The surface that this antibody Fv covered on its target, a bacterial DUF2384 domain-containing protein, was mostly helical, with a short stretch of loop. It mixed nonpolar side chains with glutamines and charged residues.

Target sequence: MQSLKNEIITPEMKEIKLMIAQTVAQRNSLKKQMQNWYDEHPREHFPSMRDLMLVDATLSKLDSFYKRLWDYNNL

Starting Fv: VH: QVQLVQSGAEVKKPGASVKVSCKASGYTFIFSIINWVRQAPGQGLEWMGDINLFLDLIQYDKKFQGRVTMTRDTSISTAYMELSRLRSDDTAVYYCARVLVLNPLEGGMDVWGQGTTVTVSS VL: DIQMTQSPSFLSASVGDRVTITCRASQGIDSYVAWYQQKPEKAPKRLIYAASSLQSGVPSRFSGSGSGTEFTLTISSLQPEDFATYYCQQSYGDGVTFGQGTKLEIK

This is the structural model for those sequences.
């Protein structure tokens, strides 16, 4: 699919994709921890809620980095 | 290789301020969270706060809120910690330490600066 | 606030001994624990991360275990260079908390 579009994917872009994948895994782990926490402590604040928000923000910024790199190399 | 190099020892009088620098090399500075940790003579490690260089977010331990300021200059890969209204019990070694933004929960601080001795005496 | 309580605070042991240091969290923190070694006049050095993962370059006689609230650092056969102070650290909640330290001395 990508080669049919003549996309330019640089080594830096590949590295950012790996970072995104790792950050998604962290987010999924935190979401599972949050679910388990509220199953056992339904009225108590999830202590890693800030970490989850930071991981989401990190992921959003990594997505933006990838898009800027793609735009720079492809148009 | 990856390293954090801190500014030299400081001697201060009570009521003064001190600003410690922490220069990073060997990695991409903005992909890290720089922590500041101090250790009074004969005592354990005390976390002061951190600066998330990727998100530009700062958190301070409540013990230091209002006296500590953490900043950075990304053009020279350097983080700073300034502690104001110094008193004698602020005498300690001050460390900067790195947490990679990609592994914030796994880790703790994988690289430490050499430490900066700050002595506060009247 | 998540508190980390180390035990013992002081440990005297001989070369070749198996040594265990325990750290207890005031609430569940999954596996978000690191262990540090600090020698006099030196910065701390990370030994273990994620409760049980060995830092690159750290001898295999060091190991970590535990999850939830109780964590251990084990030195399987103590060497002369292992006499130091050891700290646990959590990063699960807001901020970072260190244990109070365990000083390991030669008997």
């Amino acid at each position: 699919m990508q080669s049919l579009k003549n996309e330019i994917i640089t080594p830096e872009m590949k590295e950012i994709k790996l970072m995104i994948a790792q950050t998604v895994a962290q987010r999924n782990s935190l979401k599972k921890q949050m679910q388990n926490w509220y199953d056992e402590h339904p009225r108590e604040h999830f202590p890693s809620m800030r970490d989850l928000m930071l991981v989401d923000a990190t992921l959003s910024k990594l997505d933006s980095f990838y898009k800027r790199l793609w735009d720079y190399n492809n148009l | 290789q990856v390293q954090l190099v801190q500014s030299g020892a400081e001697v201060k009088k009570p009521g003064a301020s001190v600003k410690v620098s922490c220069k990073a090399s060997g990695y991409t500075f903005i992909f890290s969270i720089i922590n500041w940790v101090r250790q009074a003579p004969g005592q354990g490690l005390e976390w002061m706060g951190d600066i998330n260089l990727f998100l530009d977010l700062i958190q301070y331990d409540k013990k230091f809120q209002g006296r500590v300021t953490m900043t950075r200059d990304t053009s020279i890969s350097t983080a700073y910690m300034e502690l104001s209204r110094l008193r004698s019990d602020d005498t300690a070694v001050y460390y900067c330490a790195r947490v990679l933004v990609l592994n914030p929960l796994e880790g703790g601080m994988d690289v430490w600066g050499q430490g900066t001795t700050v002595t506060v005496s009247s | 606030d998540i508190q980390m309580t180390q035990s013992p605070s002081f440990l005297s042991a001989s070369v070749g001994d198996r040594v265990t240091i325990t750290c207890r969290a005031s609430q569940g923190i999954d596996s978000y624990v690191a262990w540090y070694q600090q020698k006099p006049e030196k910065a701390p050095k990370r030994l273990i991360y994620a409760a049980s993962s060995l830092q690159s370059g750290v001898p295999s006689r060091f190991s970590g275990s535990g999850s939830g609230t109780e964590f251990t650092l084990t030195i399987s056969s103590l060497q002369p260079e292992d006499f130091a102070t050891y700290y646990c650290q959590q990063s699960y909640g807001d901020g970072v908390t260190f244990g109070q330290g365990t000083k390991l001395e030669i008997k």

All structures here were modeled, so every effect on binding is a prediction and none was measured. Residues are numbered sequentially along each chain; H: and L: mark the antibody's heavy and light chains, and target residues carry no prefix.

At the start, H:Phe54 and H:Leu55 of CDR-H2 lay along the helix from Leu54 to Phe65. H:Phe31 rested on Met19, and CDR-H3 reached Met19, Gln26, Leu30 and Asp51. The light chain met Gln33, Pro47, Ser48 and Arg50. Each step made one change to the incumbent, the best design so far, and was judged against it.

The first step, L:S91Y in CDR-L3, was predicted to be deleterious, and the starting design stayed. The serine had only grazed Asp51, and the tyrosine could not be placed with confidence. The rigid ring may have been hard to accommodate, but so uncertain a model offered no firm explanation.

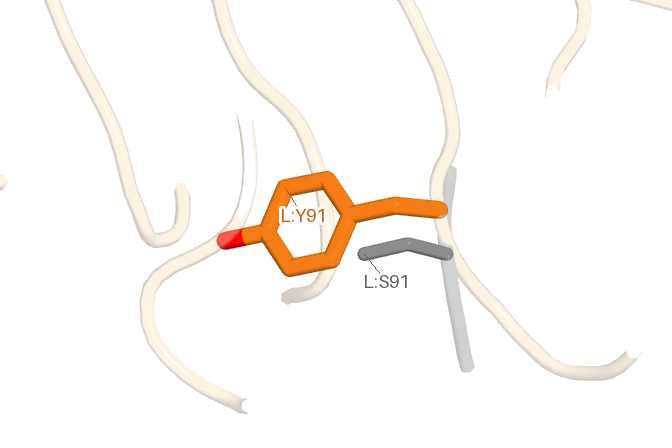
L:S91Y is shown with the old side chain gray and the new one orange; target residues, blue in the close-ups, were too distant to draw here. The close-ups each come from a single predicted structure, whose polar contacts are dashed; some don't hold up in repeat predictions, and the text doesn't count them.

With H:P104V in CDR-H3, predicted affinity was higher, and the variant became the incumbent. Proline had brushed Gln26, and valine brushed both Gln26 and Val55. Nearby, H:Leu102 gained packing against Gln22, while H:Leu105 exchanged its contact with Asp51 for one with Gln26. Removing proline's backbone constraint may have let the loop settle better against the helix.

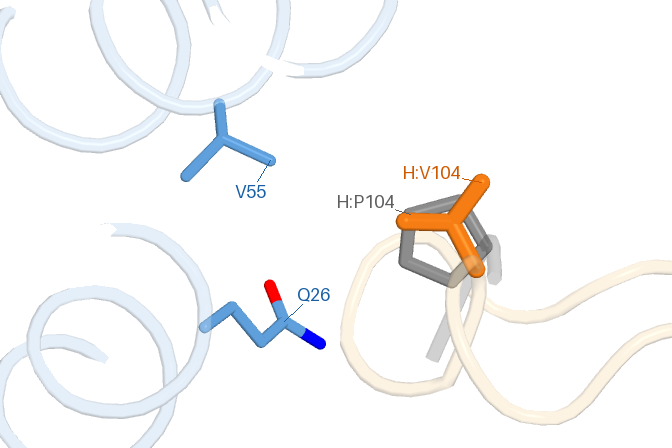
H:P104V is shown with target Gln26 and Val55.

The change L:S53T in CDR-L2 was predicted to be neutral and was not kept. Neither serine nor threonine made a lasting contact with the target, so the added methyl group apparently had nothing to engage.

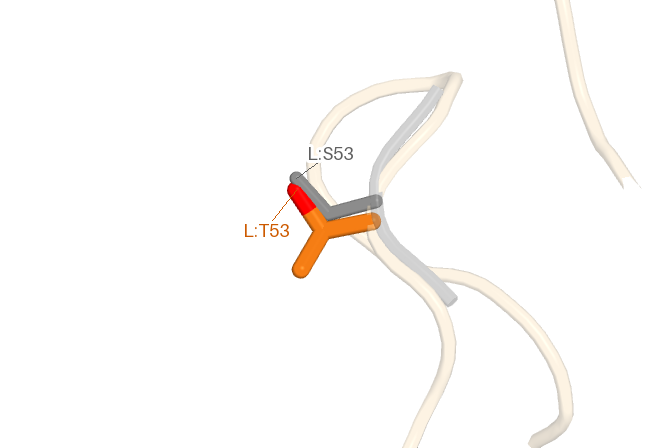
L:S53T is shown with no target residue near enough to draw.

Next came H:L102A in CDR-H3, which gave a much higher predicted affinity and a new incumbent. Like leucine, alanine lay against Met19 and Gln22 and hydrogen-bonded to Gln26 through its backbone. The gains appeared in CDR-H1, where H:Ile30 now met Phe65 and H:Phe31 reached Glu15 and Ile16. The benefit may therefore have been indirect, arising from a better seating of the neighboring loop.

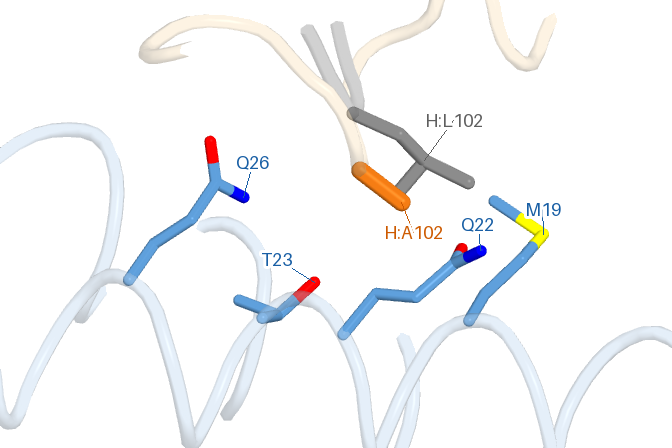
H:L102A is shown with target Met19, Gln22, Thr23 and Gln26.

At the same position, H:A102F left predicted affinity about the same, and alanine stayed. Phenylalanine preserved the contacts with Met19, Gln22 and Gln26, although H:Phe31 lost Glu15. Because so large a ring was tolerated, small size alone could not explain alanine's advantage over leucine.

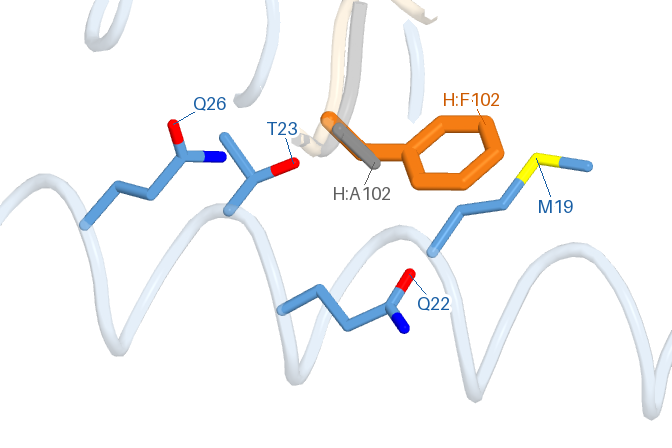
H:A102F is shown beside target Met19, Gln22, Thr23 and Gln26.

Changing the adjacent residue, H:V101S, lowered predicted affinity, and valine was retained. It had packed against Thr58, which serine scarcely reached. A branched nonpolar side chain can cover the methyl group of threonine, and the smaller, polar serine probably gave up that fit.

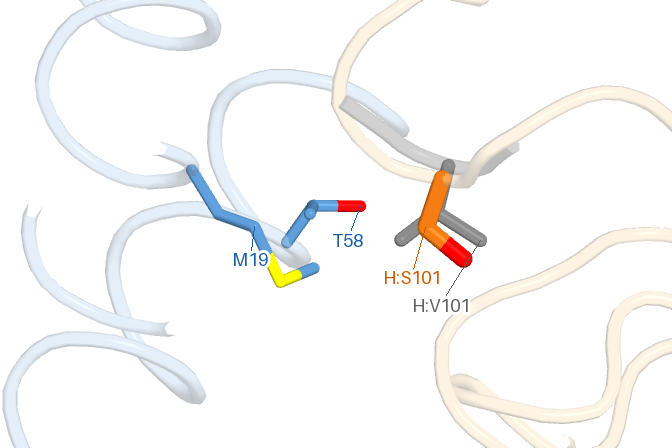
H:V101S is shown with target Met19 and Thr58.

In CDR-H2, H:F54L was predicted to be neutral and did not displace the incumbent. Leucine covered Thr58, Lys61, Leu62 and Phe65 as phenylalanine had, but without the backbone hydrogen bond to Lys61. Meanwhile H:Phe31 gained Leu62 and lost Glu15. An aliphatic side chain seemed to serve this largely nonpolar patch about as well as an aromatic one.

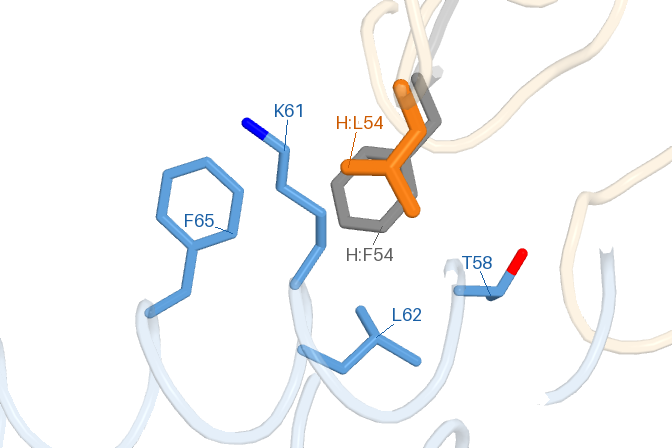
H:F54L is shown against target Thr58, Lys61, Leu62 and Phe65.

The step to L:Y32Q in CDR-L1 was predicted to be beneficial and was carried forward, joining H:P104V and H:L102A. Tyrosine had leaned on Gln33 and hydrogen-bonded to it. Glutamine bonded instead to Asp51, whose carboxylate is a natural partner for an amide donor, while L:Asp30 took up a hydrogen bond to Gln33. The loop thus acquired a polar partner without abandoning the old one, which may account for the gain.

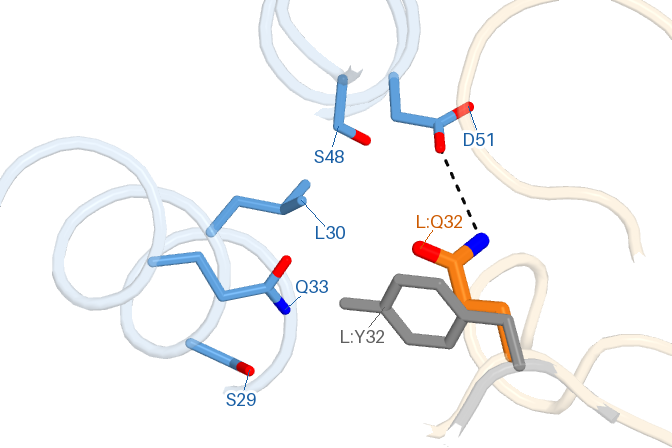
L:Y32Q is shown with target Ser29, Leu30, Gln33, Ser48 and Asp51.

For H:F54S, predicted affinity was lower, and the incumbent stood. Serine barely reached Thr58 and Lys61, giving up phenylalanine's packing across the patch and its backbone bond to Lys61. H:Thr28 found contacts with Glu15, Ile16 and Phe65, but H:Phe31 left Glu15, L:Asp30 stopped packing against Gln33, and L:Gln32 lost its bond to Asp51. Together with the leucine variant, this suggested that H:54 needed nonpolar bulk.

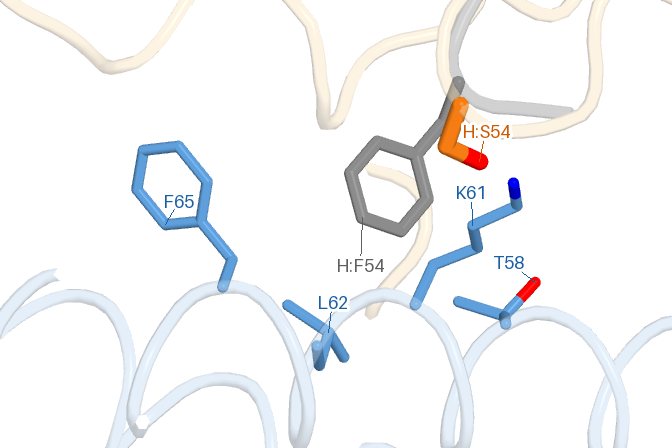
H:F54S is shown against target Thr58, Lys61, Leu62 and Phe65.

Back in CDR-H3, H:L105D was predicted to be strongly deleterious and was discarded. Leucine had rested on Gln26 and Leu30, with a backbone hydrogen bond to Gln26. Aspartate still touched and hydrogen-bonded to Gln26 but no longer covered Leu30. The backbone bonds from H:Val104 to Gln26 and from L:Gly93 to Asp51 also disappeared, as did the contact of H:Phe31 with Ile16. A carboxylate was probably costly to bury beside nonpolar Leu30 and near the like charge of Asp51.

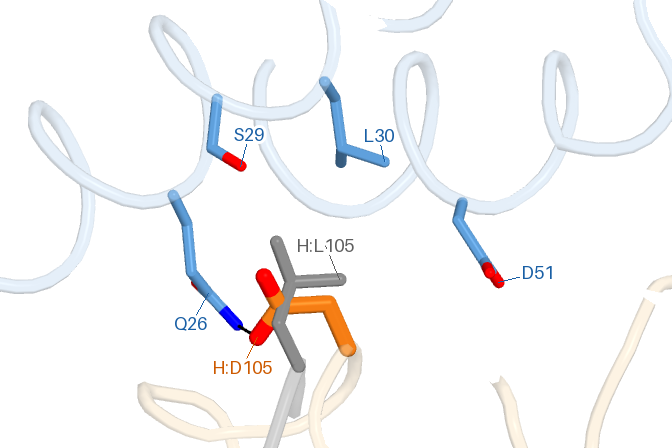
H:L105D is shown with target Gln26, Ser29, Leu30 and Asp51.

With H:L105F, predicted affinity was lower, so leucine remained. The ring kept leucine's contacts and extended to Asp51 and Val55. However, L:Gln32 and L:Gly93 lost their hydrogen bonds to Asp51, and L:Asp30 lost its bond to Gln33. The extra bulk may have crowded the light chain's polar contacts, costing more than the added packing returned.

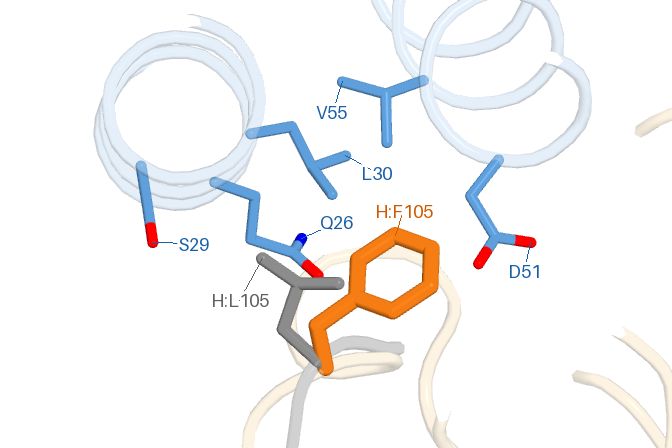
H:L105F is shown with target Gln26, Ser29, Leu30, Asp51 and Val55.

In CDR-L3, L:S91R left predicted affinity essentially unchanged and was not adopted. Where serine had made only glancing contact with Asp51, arginine formed a salt bridge, but L:Gln32 lost its hydrogen bond to the same residue. One partner of the carboxylate seemed simply to have replaced another.

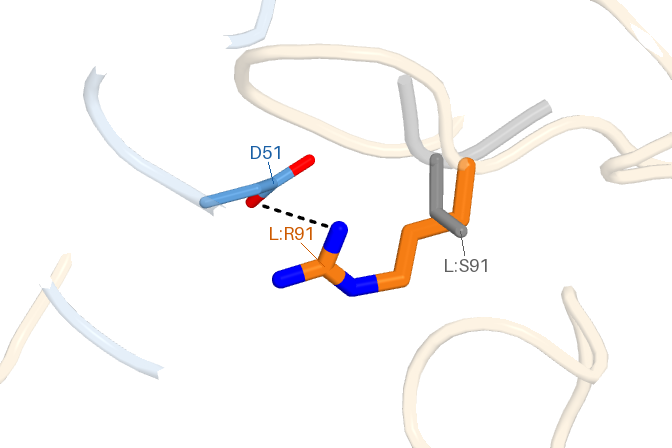
L:S91R is shown with target Asp51.

The change L:G93T, in the same loop, was predicted to be neutral, and glycine stayed. Threonine packed against Pro47 in place of glycine's backbone bond to Asp51. Also lost were the bond from L:Gln32 to Asp51, the packing of L:Tyr92 on Ser48, and the salt bridge between L:Asp94 and Arg50. Either the new packing compensated, or those interactions contributed little overall.

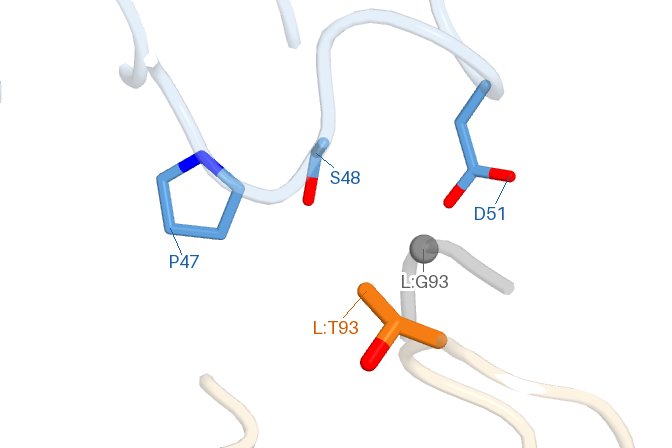
L:G93T is shown with target Pro47, Ser48 and Asp51.

Introducing H:Q59Y in CDR-H2 gave a lower predicted affinity, leaving the incumbent in place. Tyrosine lay against Arg50, which glutamine had only skimmed, and L:Tyr92 gained a backbone bond to Ser48. The salt bridge from L:Asp94 to Arg50 gave way to simple packing, and L:Gln32 and L:Gly93 lost their bonds to Asp51. The ring may have disturbed this polar network, although similar losses had been tolerated with L:G93T.

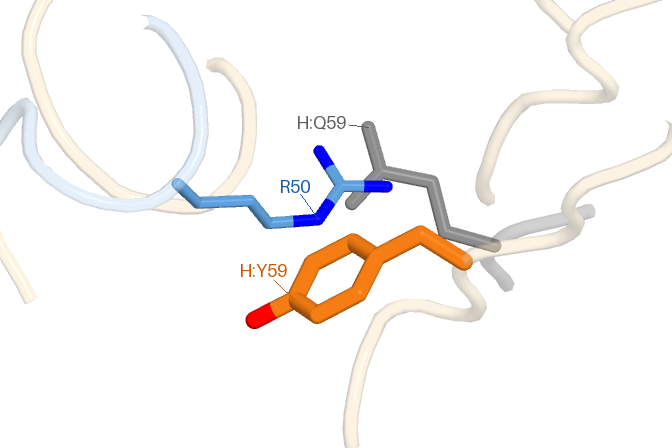
H:Q59Y is shown with target Arg50.

In CDR-H3, H:A102P was predicted to be deleterious and was set aside. Proline kept alanine's contacts with Met19, Gln22 and Gln26, but H:Leu105 lost its backbone bond to Gln26 and H:Phe31 withdrew from Glu15 and Ile16. Proline's restricted backbone plausibly altered the loop, with effects that spread to its neighbors.

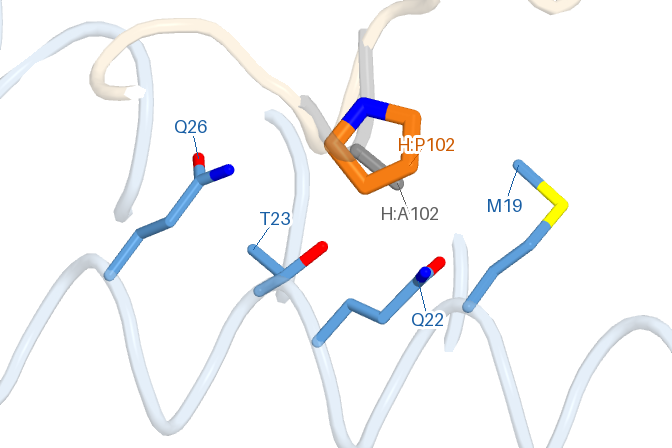
H:A102P is shown with target Met19, Gln22, Thr23 and Gln26.

After H:N103Q, predicted affinity was lower, and asparagine was kept. Both amides made only marginal contact with Gln22 and Gln26. At a distance, L:Gln32 and L:Gly93 lost their bonds to Asp51, and L:Asp94 its salt bridge to Arg50. Since those losses had also accompanied a neutral change, the contacts did not clearly explain this result.

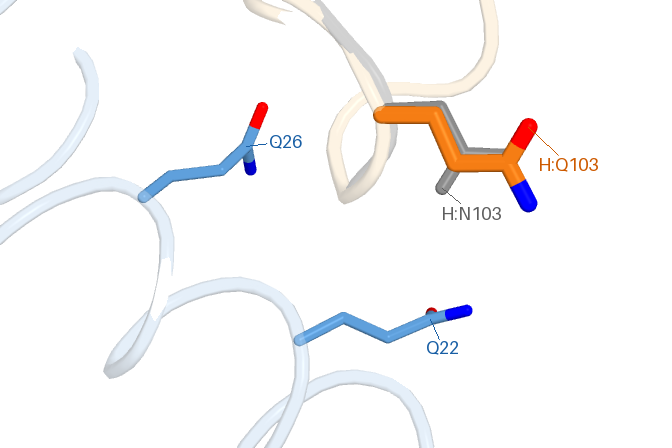
H:N103Q is shown with target Gln22 and Gln26.

The best design of the series carried H:P104V, H:L102A and L:Y32Q. Its predicted affinity was much higher than that of the start, and its interface was modeled with confidence.

Final Fv: VH: QVQLVQSGAEVKKPGASVKVSCKASGYTFIFSIINWVRQAPGQGLEWMGDINLFLDLIQYDKKFQGRVTMTRDTSISTAYMELSRLRSDDTAVYYCARVLVANVLEGGMDVWGQGTTVTVSS VL: DIQMTQSPSFLSASVGDRVTITCRASQGIDSQVAWYQQKPEKAPKRLIYAASSLQSGVPSRFSGSGSGTEFTLTISSLQPEDFATYYCQQSYGDGVTFGQGTKLEIK

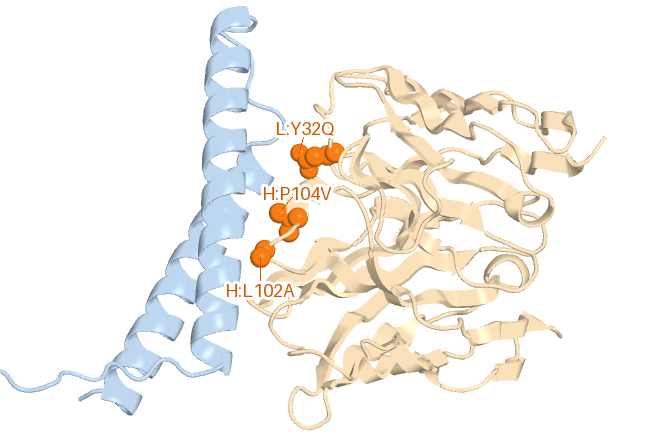
The whole final complex is shown with the target pale blue, the binder pale orange, and the side chains that differ from the start as orange spheres.

Taken together, the predictions favored a heavy chain that laid nonpolar side chains along the target's helices. These were phenylalanine or leucine at H:54 over Thr58, Lys61, Leu62 and Phe65, valine at H:101 against Thr58, and leucine at H:105 against Gln26 and Leu30. H:Ile30, H:Phe31 and H:Leu55 extended this cover, though they were never varied. Gln26 was held by the CDR-H3 backbone at H:102, H:104 and H:105. In that loop the models preferred alanine or phenylalanine to leucine at H:102, asparagine to glutamine at H:103, and valine to proline at H:104.

From the light chain, the predictions favored polar partners for Gln33 and Asp51, supplied by L:Asp30 and a glutamine at L:32. L:Tyr92 covered Pro47 and Ser48, and L:Asp94 paired with Arg50, though a new salt bridge to Asp51 brought no predicted gain. The choices to avoid, by the same predictions, were serine at H:54 or H:101, proline at H:102, tyrosine at H:59 or L:91, phenylalanine at H:105 and, above all, aspartate at H:105.